# Stepwise mutation of a nanobody against thioredoxin-like protein 4B

Target, thioredoxin-like protein 4B: MSYFLSKLSCKKDIDDAIKTVAEKVLVLRFGRDEDSVCLQLDEILSKTAHDLSNMASVYLVDVETAPVYTRYFDISFIPSTVFFFNGQHMKVDYGSPDHTKFVGSFKTKQDFMDLIEVIYRGAMRGKLIVRSPIDPRNIPKYDLLSPDHTKFVGSFKTKQDFMDLIEVIYRGAMRGKLIVRSPIDPRNIPKYDLLYHGI

Starting nanobody, numbered sequentially along the chain: EVQLVESGGGLVQPGGSLRLSCTASGMIRIILFMGWYRQAPGNQRELAATINGRGRTKYADSVKGRFTISRDKNTVYLQMNSLKPEDTAVYYCHLDAIPDTSDDGNYWGQGTQVTVSS

All structures and binding outcomes here were predicted by computer, and none was measured.

## 1. L32F/G105K

The starting nanobody served as the template, the best design so far. Its CDR1 residue Leu32 packed against target Val68, Tyr69 and Tyr72, while Gly105 in CDR3 grazed target Lys11. L32F/G105K was predicted to impair binding severely. No reliable pose emerged; the ring may have crowded the hydrophobic patch, or the added lysine repelled Lys11.

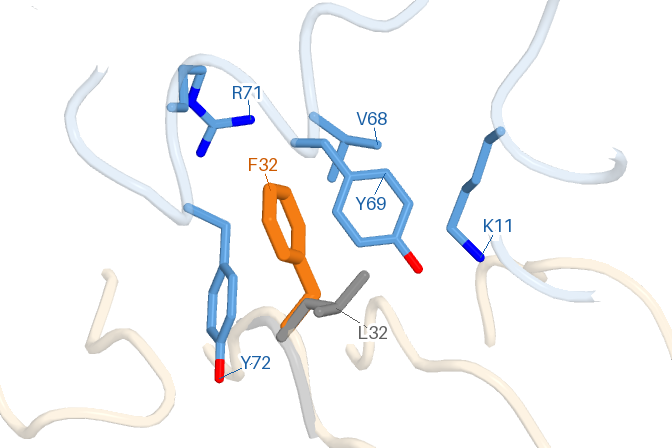
L32F on the template's pose near target Val68, Tyr69 and Tyr72, with old side chains gray, new ones orange and target residues blue. Each close-up shows one of several predicted models, with close polar atoms joined by dashes; the text counts only contacts that most of the models share.

## 2. R29K/G53T

Arg29 in CDR1 rested against target Lys19, and Gly53 in CDR2 brushed target Tyr72. R29K/G53T was predicted to leave binding essentially unchanged, so the template stayed. Lys29 preserved both charge and packing. Thr53 hydrogen-bonded to Tyr72 and binder Asn52 packed against it, without evident benefit.

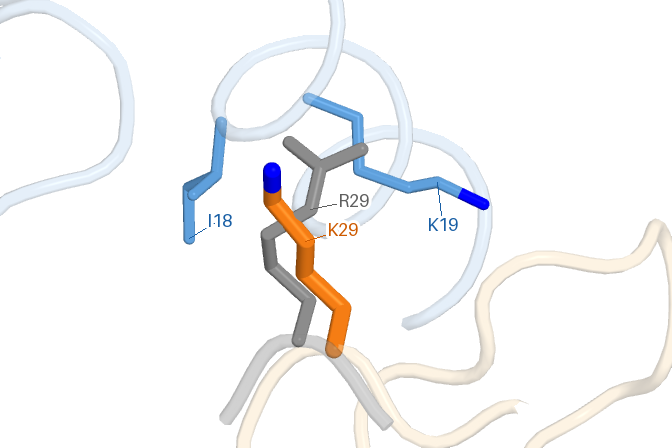
R29K beside target Ile18 and Lys19.

## 3. T57P/D100A

Thr57 in CDR2 had no lasting target contact, and Asp100 in CDR3 only skimmed target Lys19. T57P/D100A was expected to bind about as well as the template, which was retained. The replacements remained equally peripheral, probably explaining the tolerance.

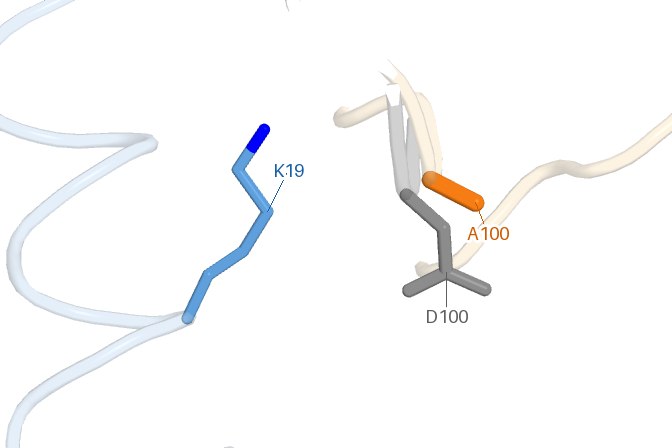
D100A beside target Lys19.

## 4. I31F/I98K

Ile31 in CDR1 lightly touched target Tyr72, whereas Ile98 in CDR3 packed among target Asp15, Lys19 and Tyr69. I31F/I98K was expected to be a much weaker binder and had no dependable pose. A charge near Lys19 could have been unfavorable, as could the bulk of Phe31.

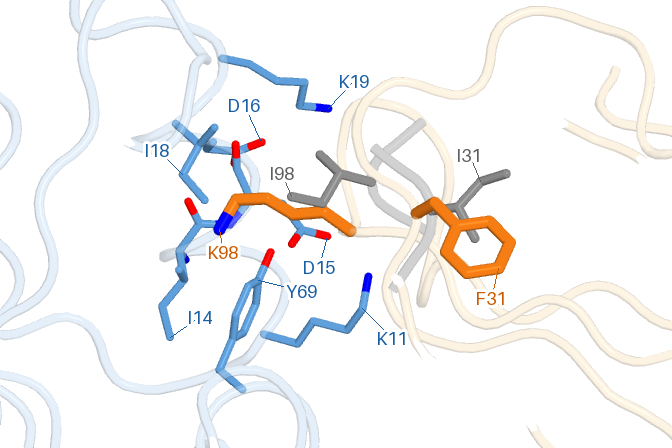
I31F/I98K on the template's pose near target Asp15, Lys19 and Tyr69.

## 5. L32I/A97E

L32I/A97E altered the leucine on the target's Val68 patch and CDR3 Ala97, whose backbone hydrogen-bonded to target Lys11. The pair was predicted to diminish binding sharply, leaving the pose uncertain. Isoleucine matches leucine in size but branches nearer the backbone, so shape may have mattered; alternatively, glutamate did not fit.

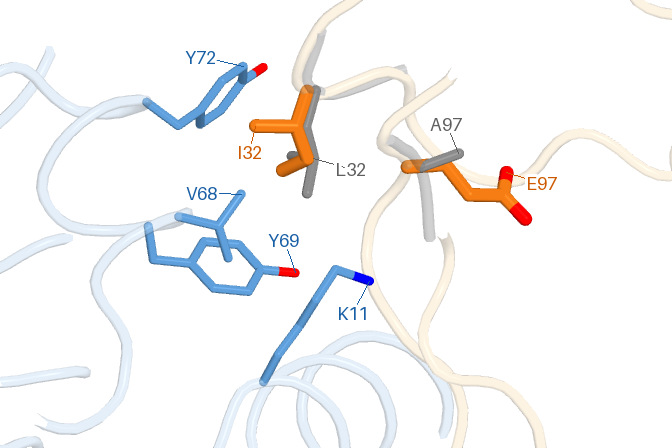
L32I/A97E on the template's pose near target Lys11, Val68, Tyr69 and Tyr72.

## 6. R29E/R54V

Arg29 lay against target Lys19, while Arg54 in CDR2 formed a salt bridge with target Asp74 and a hydrogen bond to the Tyr72 backbone. R29E/R54V was predicted to impair binding greatly. No trustworthy complex was obtained. Valine can supply neither side-chain interaction, although the charge reversal at position 29 may also have contributed.

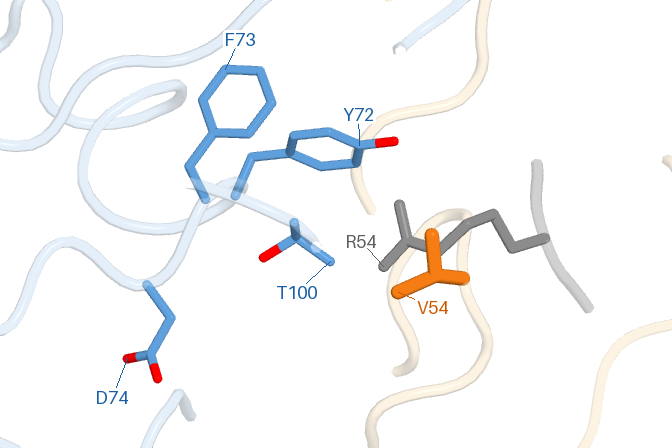
R54V near target Tyr72, Phe73, Asp74 and Thr100.

## 7. P99L/D104N

In CDR3, Pro99 and Asp104 made backbone hydrogen bonds to target Lys19 and Lys11, respectively. A far weaker binder was expected from P99L/D104N. Leu99 kept its bond, but Asn104 disengaged and binder Thr101 released Lys19. New contacts with target Lys12 and Thr100 apparently did not compensate. Losing proline's rigidity or aspartate's charge may have loosened the loop.

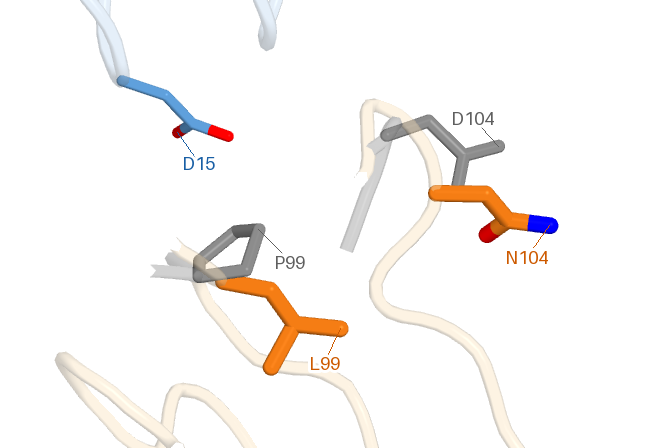
P99L/D104N near target Asp15.

## 8. F33Y/R54K

Phe33 in CDR1 packed against target Val68, Arg71 and Tyr72, and Arg54 engaged target Tyr72 and Asp74. F33Y/R54K was predicted to diminish binding drastically and yielded no convincing pose. The added hydroxyl may have lacked room, or lysine failed to reproduce arginine's reach and bonding geometry.

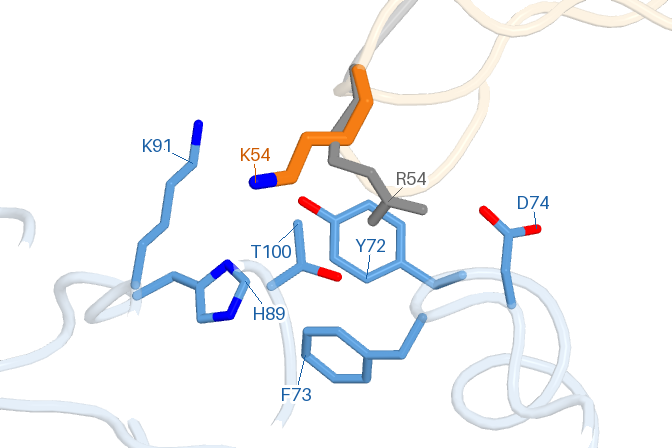
R54K on the template's pose near target Tyr72, Asp74 and Thr100.

## 9. N52T/P99N

Asn52 in CDR2 made marginal contact with target Tyr72, and the Pro99 backbone bonded to target Lys19. N52T/P99N was expected to be a weaker binder. Thr52 packed against target Arg71, Asn99 retained the backbone bond, and binder Arg54 met target Thr100. However, Arg54 lost its salt bridge, and binder Phe33 and Ile98 lost packing on Tyr72 and target Asp15, respectively. These scattered losses suggested a less snug fit.

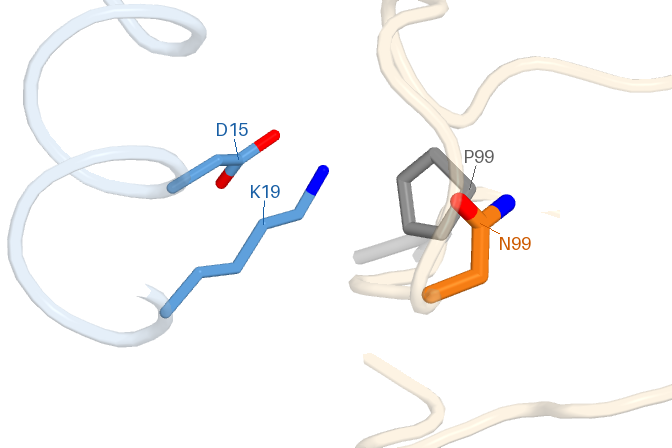
P99N beside target Asp15 and Lys19.

## 10. F33Q/I98T

F33Q/I98T replaced the ring against target Val68, Arg71 and Tyr72 and the isoleucine against target Asp15, Lys19 and Tyr69. It was predicted to improve binding and became the template.

Gln33 hydrogen-bonded to Arg71, while Thr98 packed against target Asp15 and Ile18 and hydrogen-bonded to Tyr69. Binder Ile30 gained packing on target Tyr72 and Phe84, and binder Asn52 bonded to the Arg71 backbone, although the Arg54 salt bridge and Pro99 backbone bond disappeared. Polar groups may have suited these partly polar sites, but the mutations' contributions could not be separated.

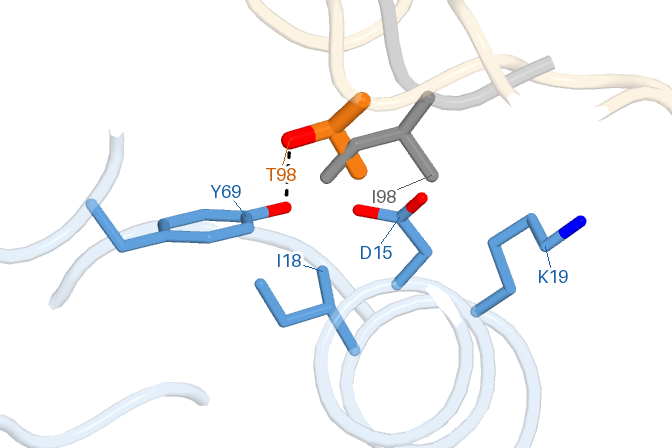
I98T among target Asp15, Ile18, Lys19 and Tyr69.

## 11. A97P/T101R

The backbones of CDR3 residues Ala97 and Thr101 hydrogen-bonded to target Lys11 and Lys19, respectively. A97P/T101R was predicted to impair binding substantially, and its placement was unresolved. Proline could have distorted the loop, and arginine added positive charge near a lysine-rich helix.

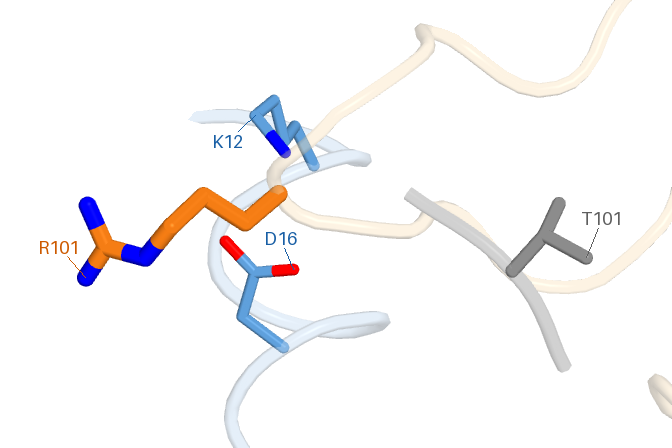
T101R on the template's pose near target Lys12 and Asp16.

## 12. L32W/A97R

Leu32 still covered target Val68, Tyr69 and Tyr72, with Ala97 bonded to target Lys11. L32W/A97R was expected to be a considerably weaker binder. It lacked a credible pose, perhaps because both replacements were too large for closely fitted sites.

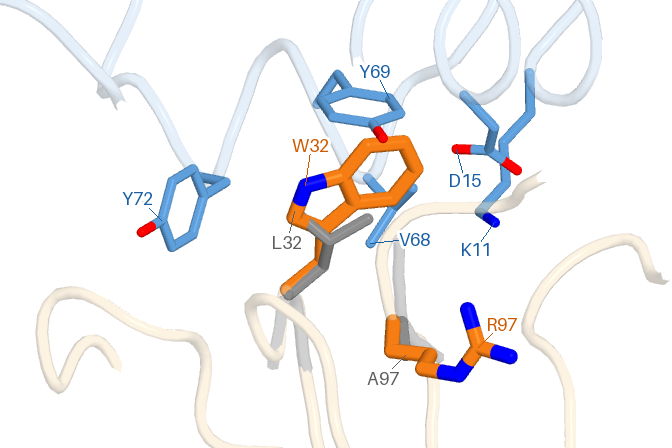
L32W/A97R on the template's pose near target Lys11, Val68, Tyr69 and Tyr72.

## 13. Q33M/N52T

Gln33 hydrogen-bonded to target Arg71, and Asn52 to that residue's backbone. Q33M/N52T was predicted to boost binding and was adopted as the template.

The pose shifted: Met33 packed against target Val68 and Arg71, Thr52 lay against Arg71, and binder Thr50 now hydrogen-bonded to it. Flexible methionine plausibly suited the arginine's hydrocarbon stem while Thr50 served its polar needs. N52T had also appeared in variant 9, so its value may have depended on context.

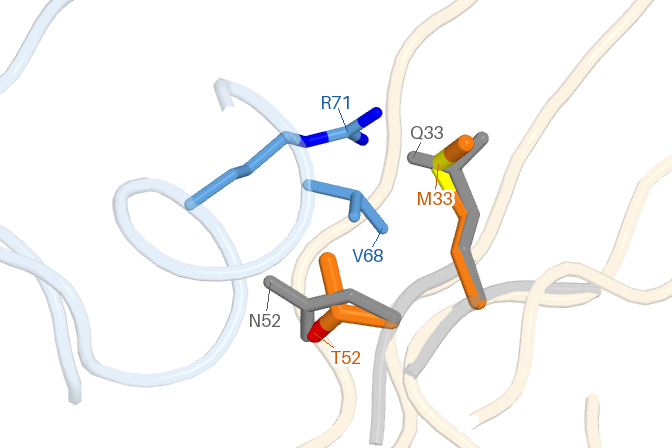
Q33M/N52T near target Val68 and Arg71, with the preceding binder laid onto the variant's pose.

## 14. D96G/G105S

Asp96 in CDR3 formed a salt bridge with target Lys11 and packed against target Val68; Gly105 grazed Lys11. D96G/G105S was predicted to diminish binding heavily, with no reliable pose. Removing the carboxylate was a plausible cause, though moving a glycine could also have reshaped the loop.

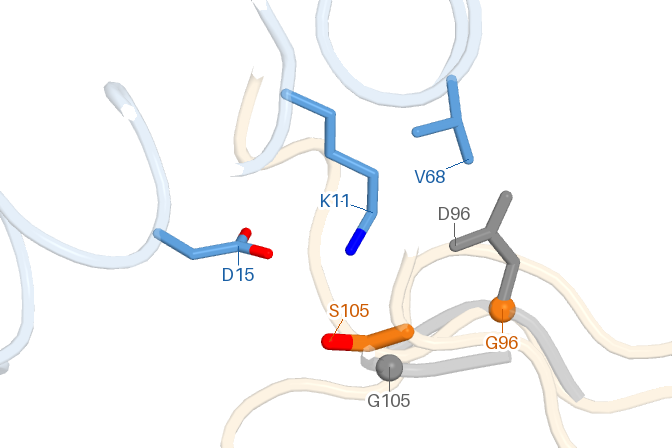
D96G/G105S on the template's pose near target Lys11, Asp15 and Val68.

## 15. L32Y/R56Y

L32Y/R56Y replaced the leucine on the target's Val68 patch and CDR2 Arg56, which formed a salt bridge with target Asp74. The variant was expected to be a far weaker binder and could not be placed with confidence. Tyr56 could not preserve the charge pairing, and position 32 again seemed to prefer leucine's shape.

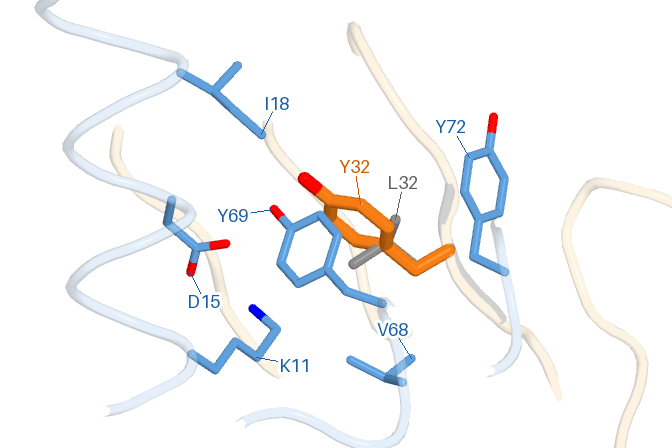
L32Y on the template's pose near target Val68, Tyr69 and Tyr72.

## 16. R54H/A97R

Arg54 bonded to the target's Tyr72 backbone and packed against its Tyr72 and Thr100, close to the like charge of target Lys101. Ala97 bonded to target Lys11. R54H/A97R was predicted to impair binding severely, and no dependable pose resulted. Histidine may have been too short, or arginine too large at position 97.

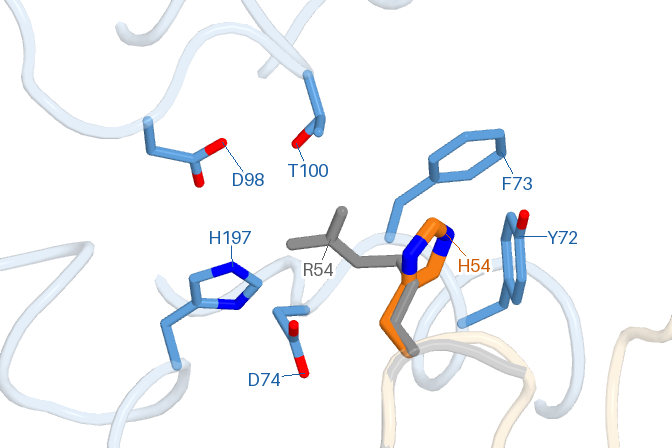
R54H on the template's pose near target Tyr72, Asp74 and Thr100.

## 17. T57P/K58Y

In CDR2, Thr57 brushed target Arg71 and Lys58 packed against it. T57P/K58Y was expected to be a stronger binder and became the template.

In a shifted pose, Tyr58 packed against target Glu167 and Arg171 and hydrogen-bonded to Arg171, while Pro57 made no persistent contact. Exchanging a positive charge near arginines for a hydrogen-bonding ring probably helped, although proline could have contributed by stiffening the loop.

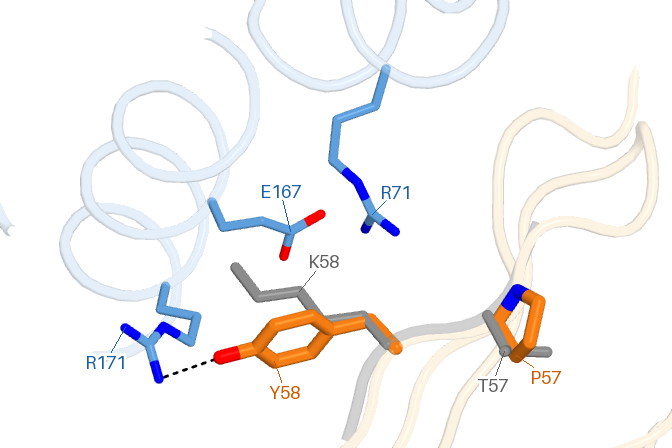
T57P/K58Y near target Arg71, Glu167 and Arg171, with the preceding binder laid onto the variant's pose.

## 18. I30L/M33Y

In CDR1, Ile30 packed against target Tyr72 and Phe84, and Met33 against target Val68, Arg71 and Tyr170. I30L/M33Y was predicted to diminish binding greatly.

Both replacements kept these contacts, and Tyr33 added hydrogen bonds to Arg71 and target Glu167. However, binder Thr50 lost its bond to Arg71, binder Asp96 left Val68, and binder Arg56 approached Arg71's like charge. The ring may have disturbed its neighbors, though the contacts did not fully explain so large a decline.

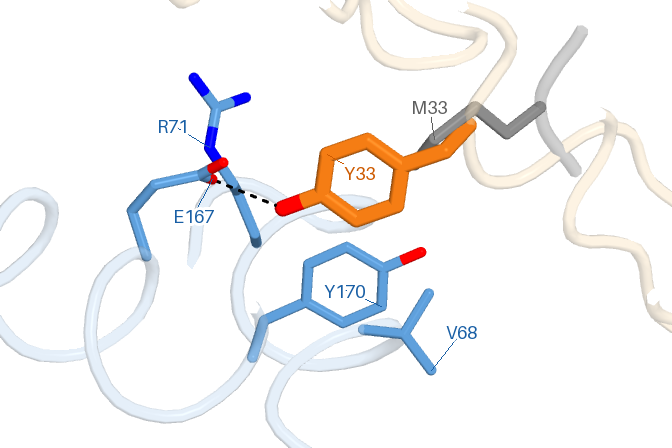
M33Y among target Val68, Arg71, Glu167 and Tyr170.

## The final design and the target's preferences

Variant 17 was the best overall, carrying F33M/N52T/T57P/K58Y/I98T. It had a confidently modelled interface and was expected to be a much stronger binder than the starting nanobody.

Final sequence: EVQLVESGGGLVQPGGSLRLSCTASGMIRIILMMGWYRQAPGNQRELAATITGRGRPYYADSVKGRFTISRDKNTVYLQMNSLKPEDTAVYYCHLDATPDTSDDGNYWGQGTQVTVSS

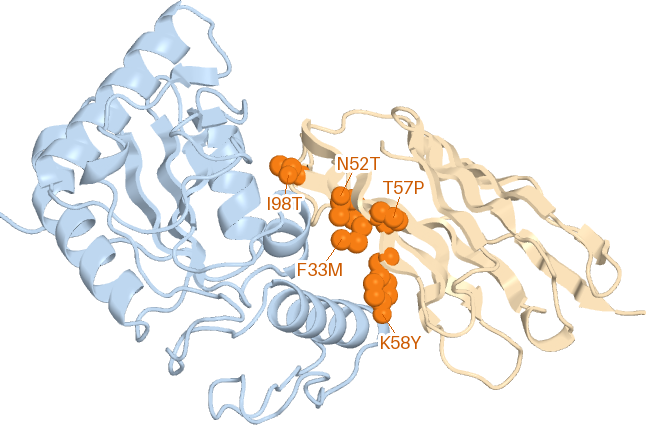
The final complex, with the target pale blue, the binder pale orange and side chains differing from the start as orange spheres.

The predictions favored aliphatic side chains over the target's Val68, Tyr69, Tyr72 and Phe84, supplied by binder Ile30, Leu32 and Met33. Target Arg71 was best accommodated by that methionine with Thr50 and Thr52. Binder Tyr58 engaged target Glu167 and Arg171, and framework Tyr37, Leu47 and Trp108 packed along the same helix.

The favored polar contacts paired binder Arg54 with the target's Tyr72 backbone, Arg56 with target Asp74, and Asp96 with target Lys11. In CDR3, a small hydroxyl-bearing Thr98 suited target Tyr69, while backbone bonds held target Lys11, Lys12 and Lys19.

Because mutations came in pairs, individual preferences remained inferences. With that reservation, the predictions favored keeping binder Leu32, Arg54, Ala97 and Pro99, and avoiding tyrosine at position 33, loss of the CDR3 aspartates at 96 and 104, and added positive charge facing the target's lysine-rich helix.